# Fitting a helical minibinder to a DUF2089 protein

Let us begin with the surface the binder covered: a long, mostly helical stretch of a DUF2089 domain-containing protein from Lactobacillales. At one end, a loop led into a helix displaying proline, threonine and methionine. At the other lay a hydrophobic patch bordered by acidic side chains.

Here is the target: MDWFVNLEREDQEFVKQLVIASGSLKQLAKIYQVSYPTVRMRLNTIIQKINFIEDNGANTFETKVMKLVIDEKLSLEVAKQIITDFREEQHE

And here is the starting minibinder, 91 residues long: PSILAQMLINTAQVVAQAVKDLRDEVRESKFSAKKKKRLYKIVDKMAKVSNQMAELLRKNPEPTQETVRKFRKLKKKFLRLVAKYDKVNLE

The binder used its first and third helices. Its Ile3, Leu4 and Met7 covered the patch around target Phe52, Met66 and Ile70, its Ala18 and Phe78 met target Met41, and its Asp86 hydrogen-bonded to target Ser35 and Thr38.

Every structure and every effect on binding described here came from computation, with no laboratory measurement behind it. In each trial, a script applied mutations to the best design so far, which I will call the parent.

## 1. Met7Phe and Asn89Tyr

With Met7Phe and Asn89Tyr, the binder was predicted to bind the target more readily. Its Met7 had touched target Phe52, Thr63, Met66, Lys67 and Ile70. The rigid ring kept Phe52 and Ile70 and turned toward target Gln48 and Lys49, with a backbone hydrogen bond to Gln48, as the whole binder shifted. Near the end of helix 3, Tyr89 rested on target Ser35, as asparagine had. Either mutation could have supplied the gain, and both entered the new parent.

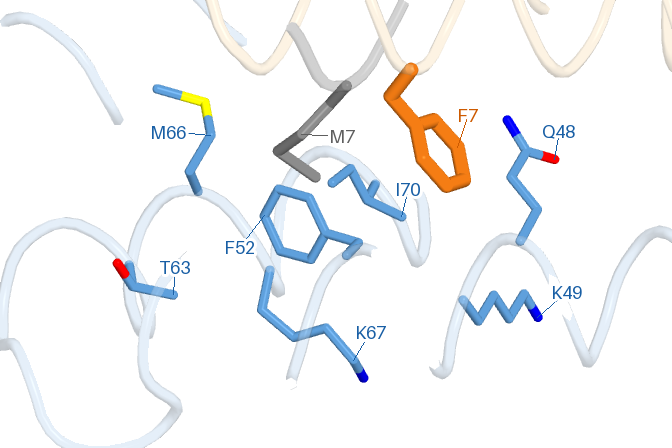
Met7Phe, with the old side chain in gray, the new one in orange, and target residues including Gln48, Phe52 and Ile70 in blue. Only one of the repeated predictions is pictured each time, with dashes for its possible hydrogen bonds; only those that persist from model to model count as bonds in the text.

## 2. Phe7Met and Pro63Trp

For Phe7Met with Pro63Trp, the direction of predicted binding was downward. Methionine recovered its earlier contacts and gave up target Gln48 and Lys49, and the binder shifted again. Binder position 63, in a loop, only grazed target Leu76 with either residue, so the large indole found little to cover. We cannot divide the loss between the two mutations. The parent stayed.

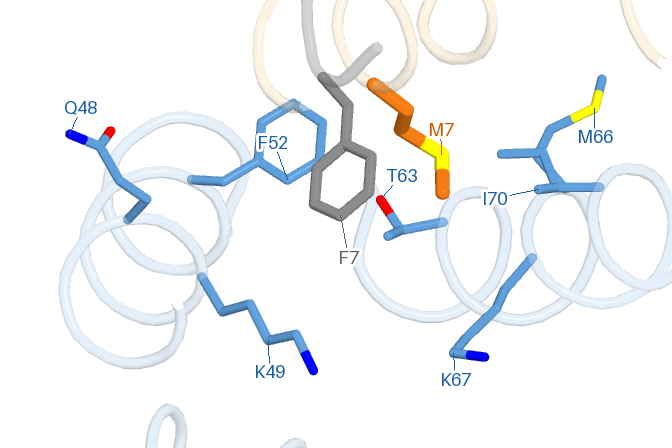
Phe7Met among target Gln48, Phe52, Met66 and Ile70.

## 3. Phe7His and Leu90Phe

As far as modelled binding went, Phe7His with Leu90Phe was detrimental. Histidine retained target Phe52 and Ile70 but lost Gln48 and Lys49. At the binder's tail, Phe90 kept target Val34 and exchanged Gln33 for Ser35. A polar ring may have suited the hydrophobic patch less than phenylalanine or methionine, though the tail could also have mattered. Neither mutation was kept.

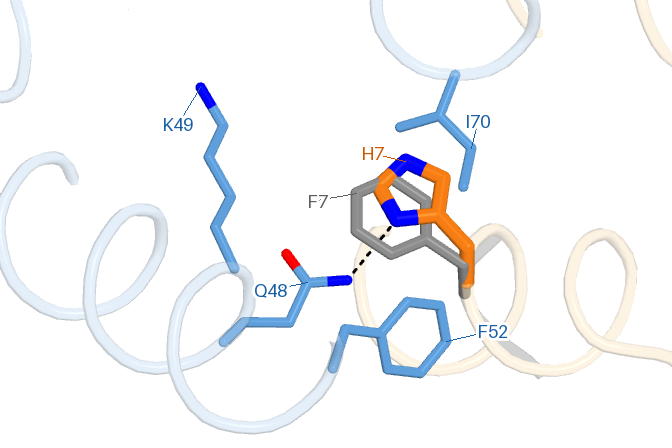
Phe7His beside target Gln48, Lys49, Phe52 and Ile70.

## 4. Ala18Val and Asp86Tyr

The affinity of the Ala18Val, Asp86Tyr variant was estimated to be far lower than the parent's. It could not be placed reliably on the target, so we have only the old contacts to reason from. Binder Ala18 had sat against target Met41, where a branched valine might have been crowded. Binder Asp86 had hydrogen-bonded to target Ser35 and Thr38 at the start of a helix, a classic site for a carboxylate and probably an awkward one for tyrosine. The variant was dropped.

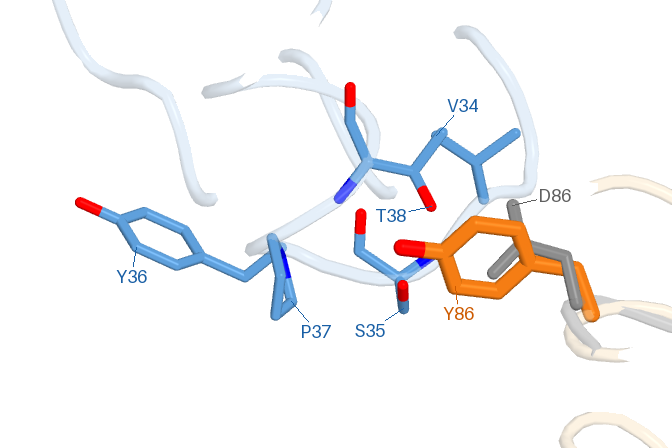
Asp86Tyr, with the variant laid onto the parent's pose, near target Ser35, Pro37 and Thr38.

## 5. Phe7Met, Leu22Phe and Ala33Gly

Following Phe7Met, Leu22Phe and Ala33Gly, the complex was predicted to be more stable. In binder helix 1, Leu22 had touched only target Pro37, whereas Phe22 also reached Thr38. Aromatic faces often lie well against proline, which makes this a plausible contribution. Binder Met7 regained target Thr63, Met66 and Lys67, while position 33, in helix 2, made no lasting contact before or after.

Notice that Phe7Met had now accompanied both a loss and a gain, so its companions mattered. All three mutations passed into the new parent, alongside Tyr89.

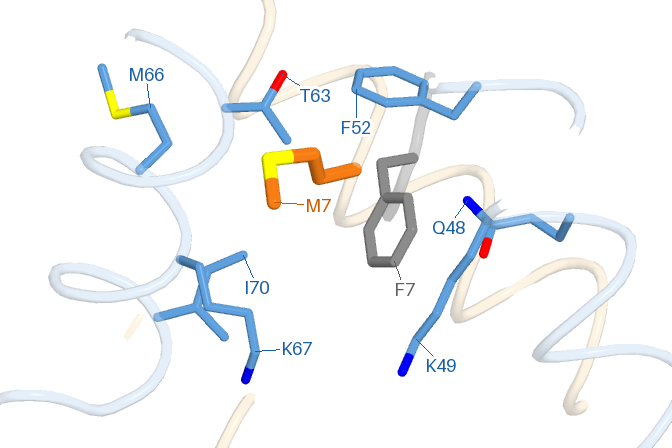
Phe7Met with target Gln48, Phe52, Thr63, Met66 and Ile70.

## 6. Asp21Gln, Phe22Trp and Val82Ile

According to the prediction, Asp21Gln, Phe22Trp and Val82Ile together likely diminished binding. Binder Gln21 replaced a salt bridge to target Arg40 with a hydrogen bond and packing. Binder Trp22 extended to target Met41, while Ile82, on helix 3, lost that same methionine. Giving up the charge pair may have cost more than the larger ring returned. The parent stood.

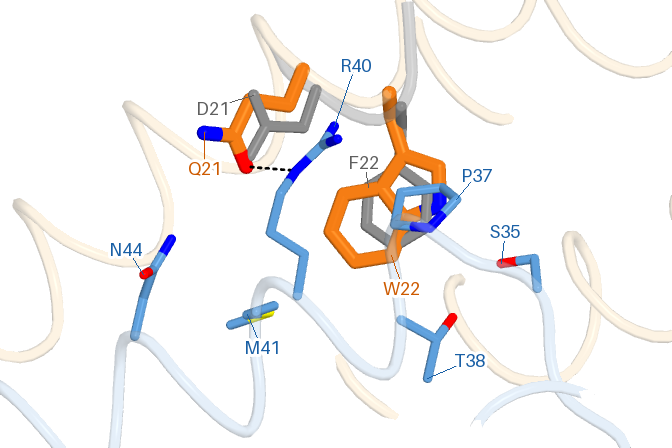
Phe22Trp and Asp21Gln facing target Pro37, Thr38, Arg40 and Met41.

## 7. Phe22Pro and Arg69Ser

Carrying Phe22Pro and Arg69Ser, the binder was expected to bind much less readily. Its Pro22 kept target Pro37 but lost Thr38, while Ser69, on helix 3, gained a hydrogen bond to target Glu72. Binder Ile3 and Tyr85 lost contacts at opposite ends of the interface. Proline lacks the backbone hydrogen that a helix relies on, so I suspect it distorted helix 1. Both mutations were discarded.

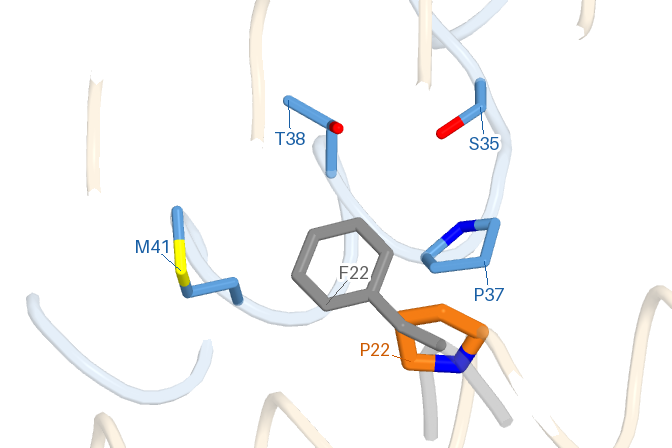
Phe22Pro near target Pro37, Thr38 and Met41.

## 8. Ala18Gly, Phe22Gly and Arg69Gln

For Ala18Gly, Phe22Gly and Arg69Gln, computed binding showed no clear movement either way. Binder Gly18 and Gly22 merely brushed target Met41 and Pro37, and binder position 69 remained at the fringe of target Glu72. The contacts do not explain why removing so much packing cost so little, and this cautions us against crediting Phe22 alone for the earlier gain. The parent was retained.

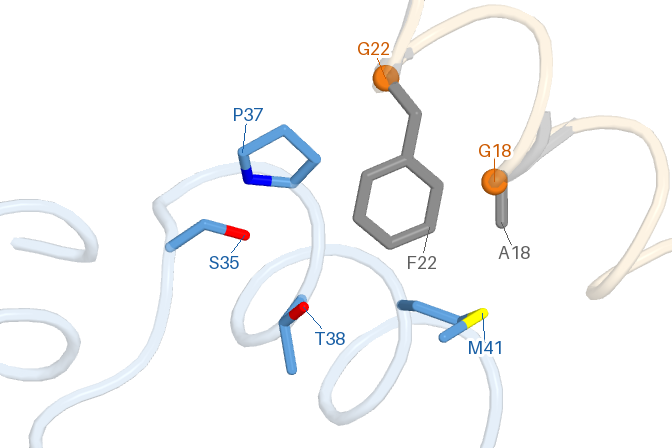
Phe22Gly and Ala18Gly opposite target Pro37, Thr38 and Met41.

## 9. Ile3Leu and Arg72Lys

In terms of predicted binding, Ile3Leu with Arg72Lys was about neutral. Binder Leu3 held target Phe52 and Glu62 but released Asn59 and Met66. On helix 3, Lys72 kept the salt bridge to target Glu72 and traded the one to Asp71 for a hydrogen bond to its backbone. Preserving a hydrophobe and a positive charge was apparently enough, but neither mutation was adopted.

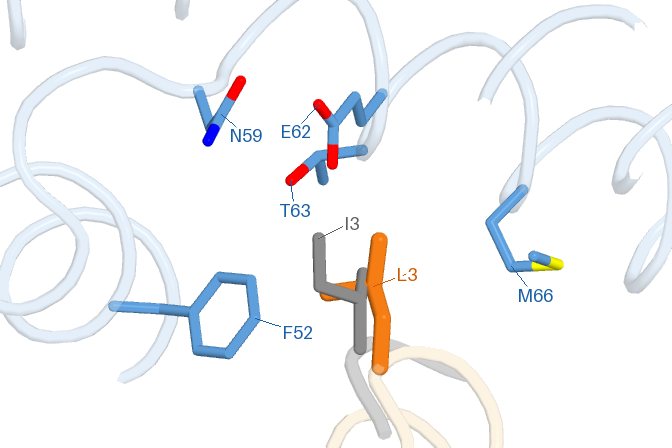
Ile3Leu beside target Phe52, Asn59, Glu62 and Met66.

## 10. Ile3Lys, Gln6Asn and Asn10Lys

The Ile3Lys, Gln6Asn, Asn10Lys variant had a lower estimated affinity than the parent. Along binder helix 1, Lys3 touched only target Glu62, the shorter Asn6 scarcely reached target Phe52, and Lys10 still met target Gln48. Two side chains had thus withdrawn from the target's Phe52, and uncovering that ring may explain the loss. The parent stayed.

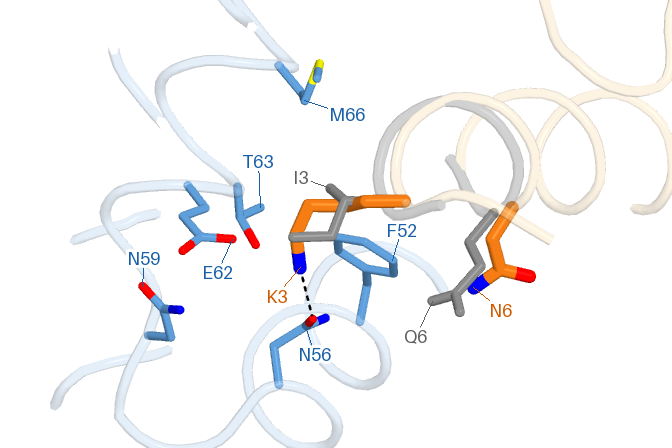
Ile3Lys and Gln6Asn around target Phe52, Glu62 and Met66.

## 11. Leu4Arg and Phe78Thr

After Leu4Arg and Phe78Thr, the modelled complex was far less stable. Binder Leu4 had nestled among target Met66, Ile70 and Leu76, and arginine kept only Leu76. On helix 3, the small Thr78 hardly reached target Met41, which phenylalanine had covered. Hydrophobic packing was lost at two separate sites, and either could have been decisive. The variant was set aside.

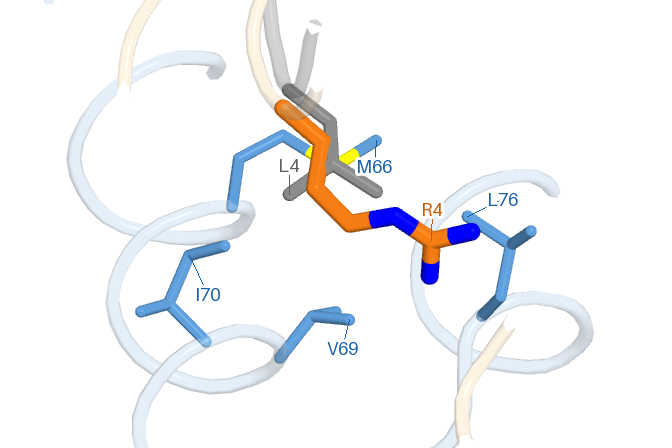
Leu4Arg at target Met66, Val69, Ile70 and Leu76.

## 12. Phe22Tyr and Tyr89Phe

Going by the prediction, Phe22Tyr with Tyr89Phe likely had little effect on binding. Binder Tyr22 still lay against target Pro37 and Thr38 and added a hydrogen bond to the latter, while binder Phe89 stayed on target Ser35. A new hydrogen bond often just replaces one to water, which may be why no gain appeared. The parent was unchanged.

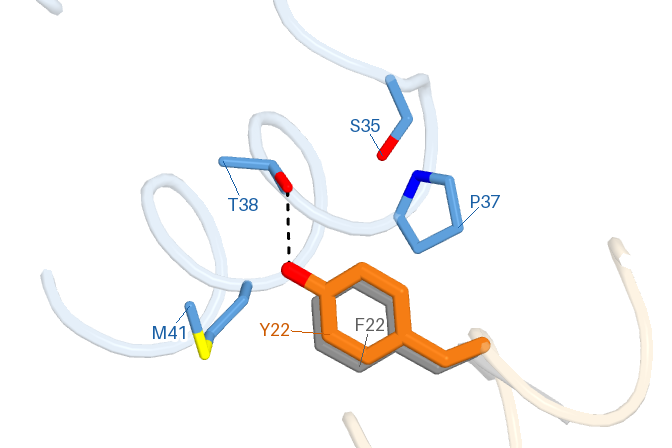
Phe22Tyr next to target Pro37 and Thr38.

## 13. Ile3Leu and Ala54Lys

With Ile3Leu and Ala54Lys, the binder was predicted to bind much as before. Its Leu3 again held target Phe52 and Glu62, and position 54, on helix 2, had no persistent target contact with either side chain. This supported leucine as an acceptable substitute at binder position 3, although the parent remained in place.

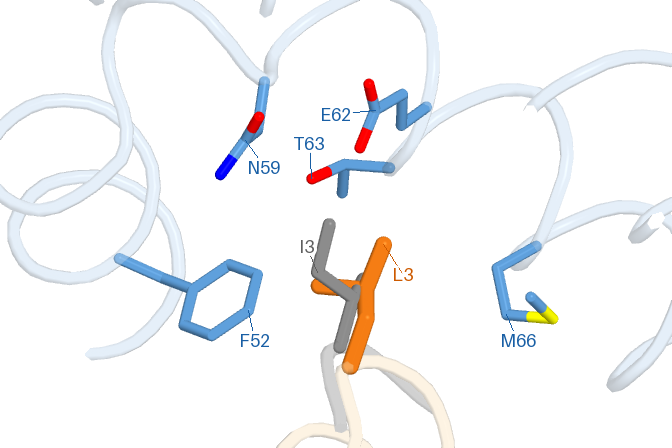
Ile3Leu with target Phe52, Glu62, Thr63 and Met66.

## 14. Val14Thr, Asp21Glu and Phe22Thr

For Val14Thr, Asp21Glu and Phe22Thr, predicted binding went sharply downward. Binder Thr14 kept target Asn44 and Thr45 but lost Gln48. Binder Glu21 hydrogen-bonded to target Asn44 and, despite its unchanged charge, no longer formed the salt bridge to Arg40. Binder Thr22 lost target Thr38. Several losses along one helix may have added up, and none of these mutations was kept.

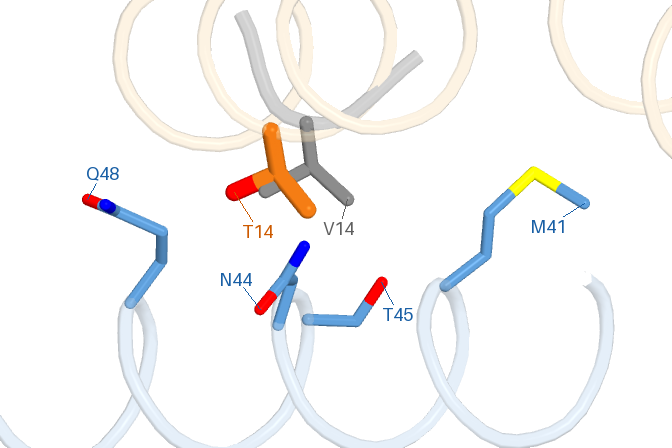
Val14Thr facing target Met41, Asn44, Thr45 and Gln48.

## 15. Leu4Phe and Phe78Tyr

As for computed binding, Leu4Phe with Phe78Tyr was strongly detrimental. Binder Phe4 kept leucine's partners and added target Val69, and binder Tyr78 still covered target Met41. But consider the neighbours: binder Ile3 lost target Glu62 and Met66, and binder Met7 lost target Thr63. The bulkier ring may have wedged helix 1 away, or the new hydroxyl may have been poorly accommodated. The parent stood.

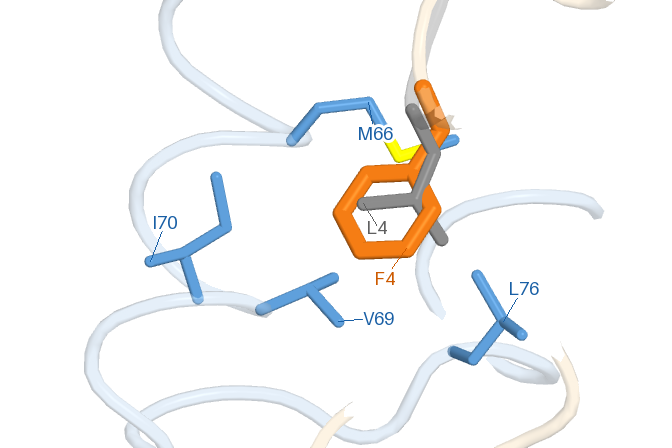
Leu4Phe among target Met66, Val69, Ile70 and Leu76.

## 16. Leu4Gln, Glu25Arg and Gln65Glu

The affinity of the Leu4Gln, Glu25Arg, Gln65Glu variant was estimated to be below the parent's. Binder Gln4 lost target Ile70, as did binder Val68, while position 25 stayed on target Pro37 despite its reversed charge. On helix 3, Glu65 kept a hydrogen bond to the backbone of target Leu76 and added one to that of Glu77. The extra polar contact seemingly could not offset poorer hydrophobic cover, and the variant was dropped.

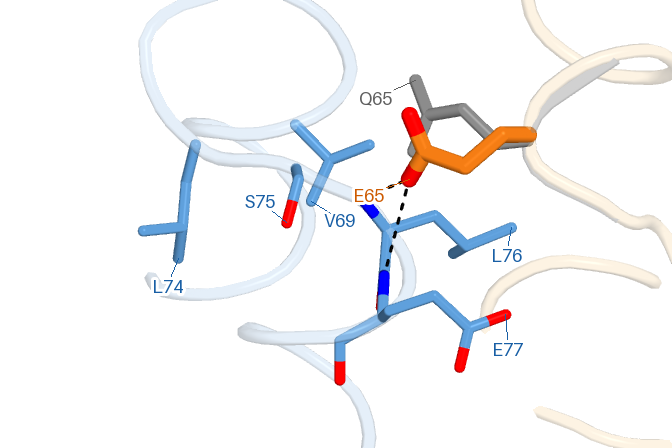
Gln65Glu alongside target Ser75, Leu76 and Glu77.

## What this target wanted

The best design came from trial 5. It differed from the start by Leu22Phe, Ala33Gly and Asn89Tyr, and its predicted binding was far better, with a confidently modelled interface.

Here is its sequence: PSILAQMLINTAQVVAQAVKDFRDEVRESKFSGKKKKRLYKIVDKMAKVSNQMAELLRKNPEPTQETVRKFRKLKKKFLRLVAKYDKVYLE

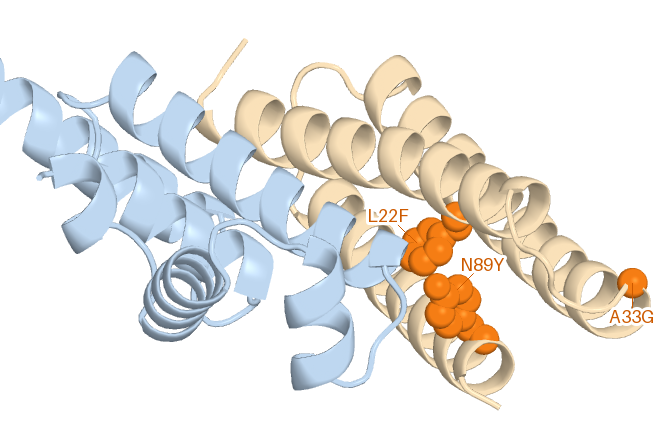
The whole final complex, with the target in pale blue, the binder in pale orange, and the side chains that differ from the start as orange spheres.

Because the mutations always came in groups, our lessons are inferences. The predictions favored hydrophobic cover for target Phe52, Met66 and Ile70, supplied by isoleucine or leucine at binder position 3, leucine at 4, and methionine or phenylalanine at 7. In the middle, they favored binder Val14 against target Thr45, with a small residue at 18 and phenylalanine at 78 around target Met41.

The favored polar anchors were binder Asp21 for target Arg40, binder Asp86 for target Ser35 and Thr38, and arginine or lysine at binder position 72 for the target's acidic edge. Phenylalanine or tyrosine suited binder positions 22 and 89, although glycine was also tolerated at 22.

What should you avoid? The predictions went against binders with polar or aromatic replacements for Leu4, lysine at 3, histidine at 7, proline or threonine at 22, or substitutions at 21, 78 and 86. They favored preserving the fit along both helices over adding a contact at any one spot.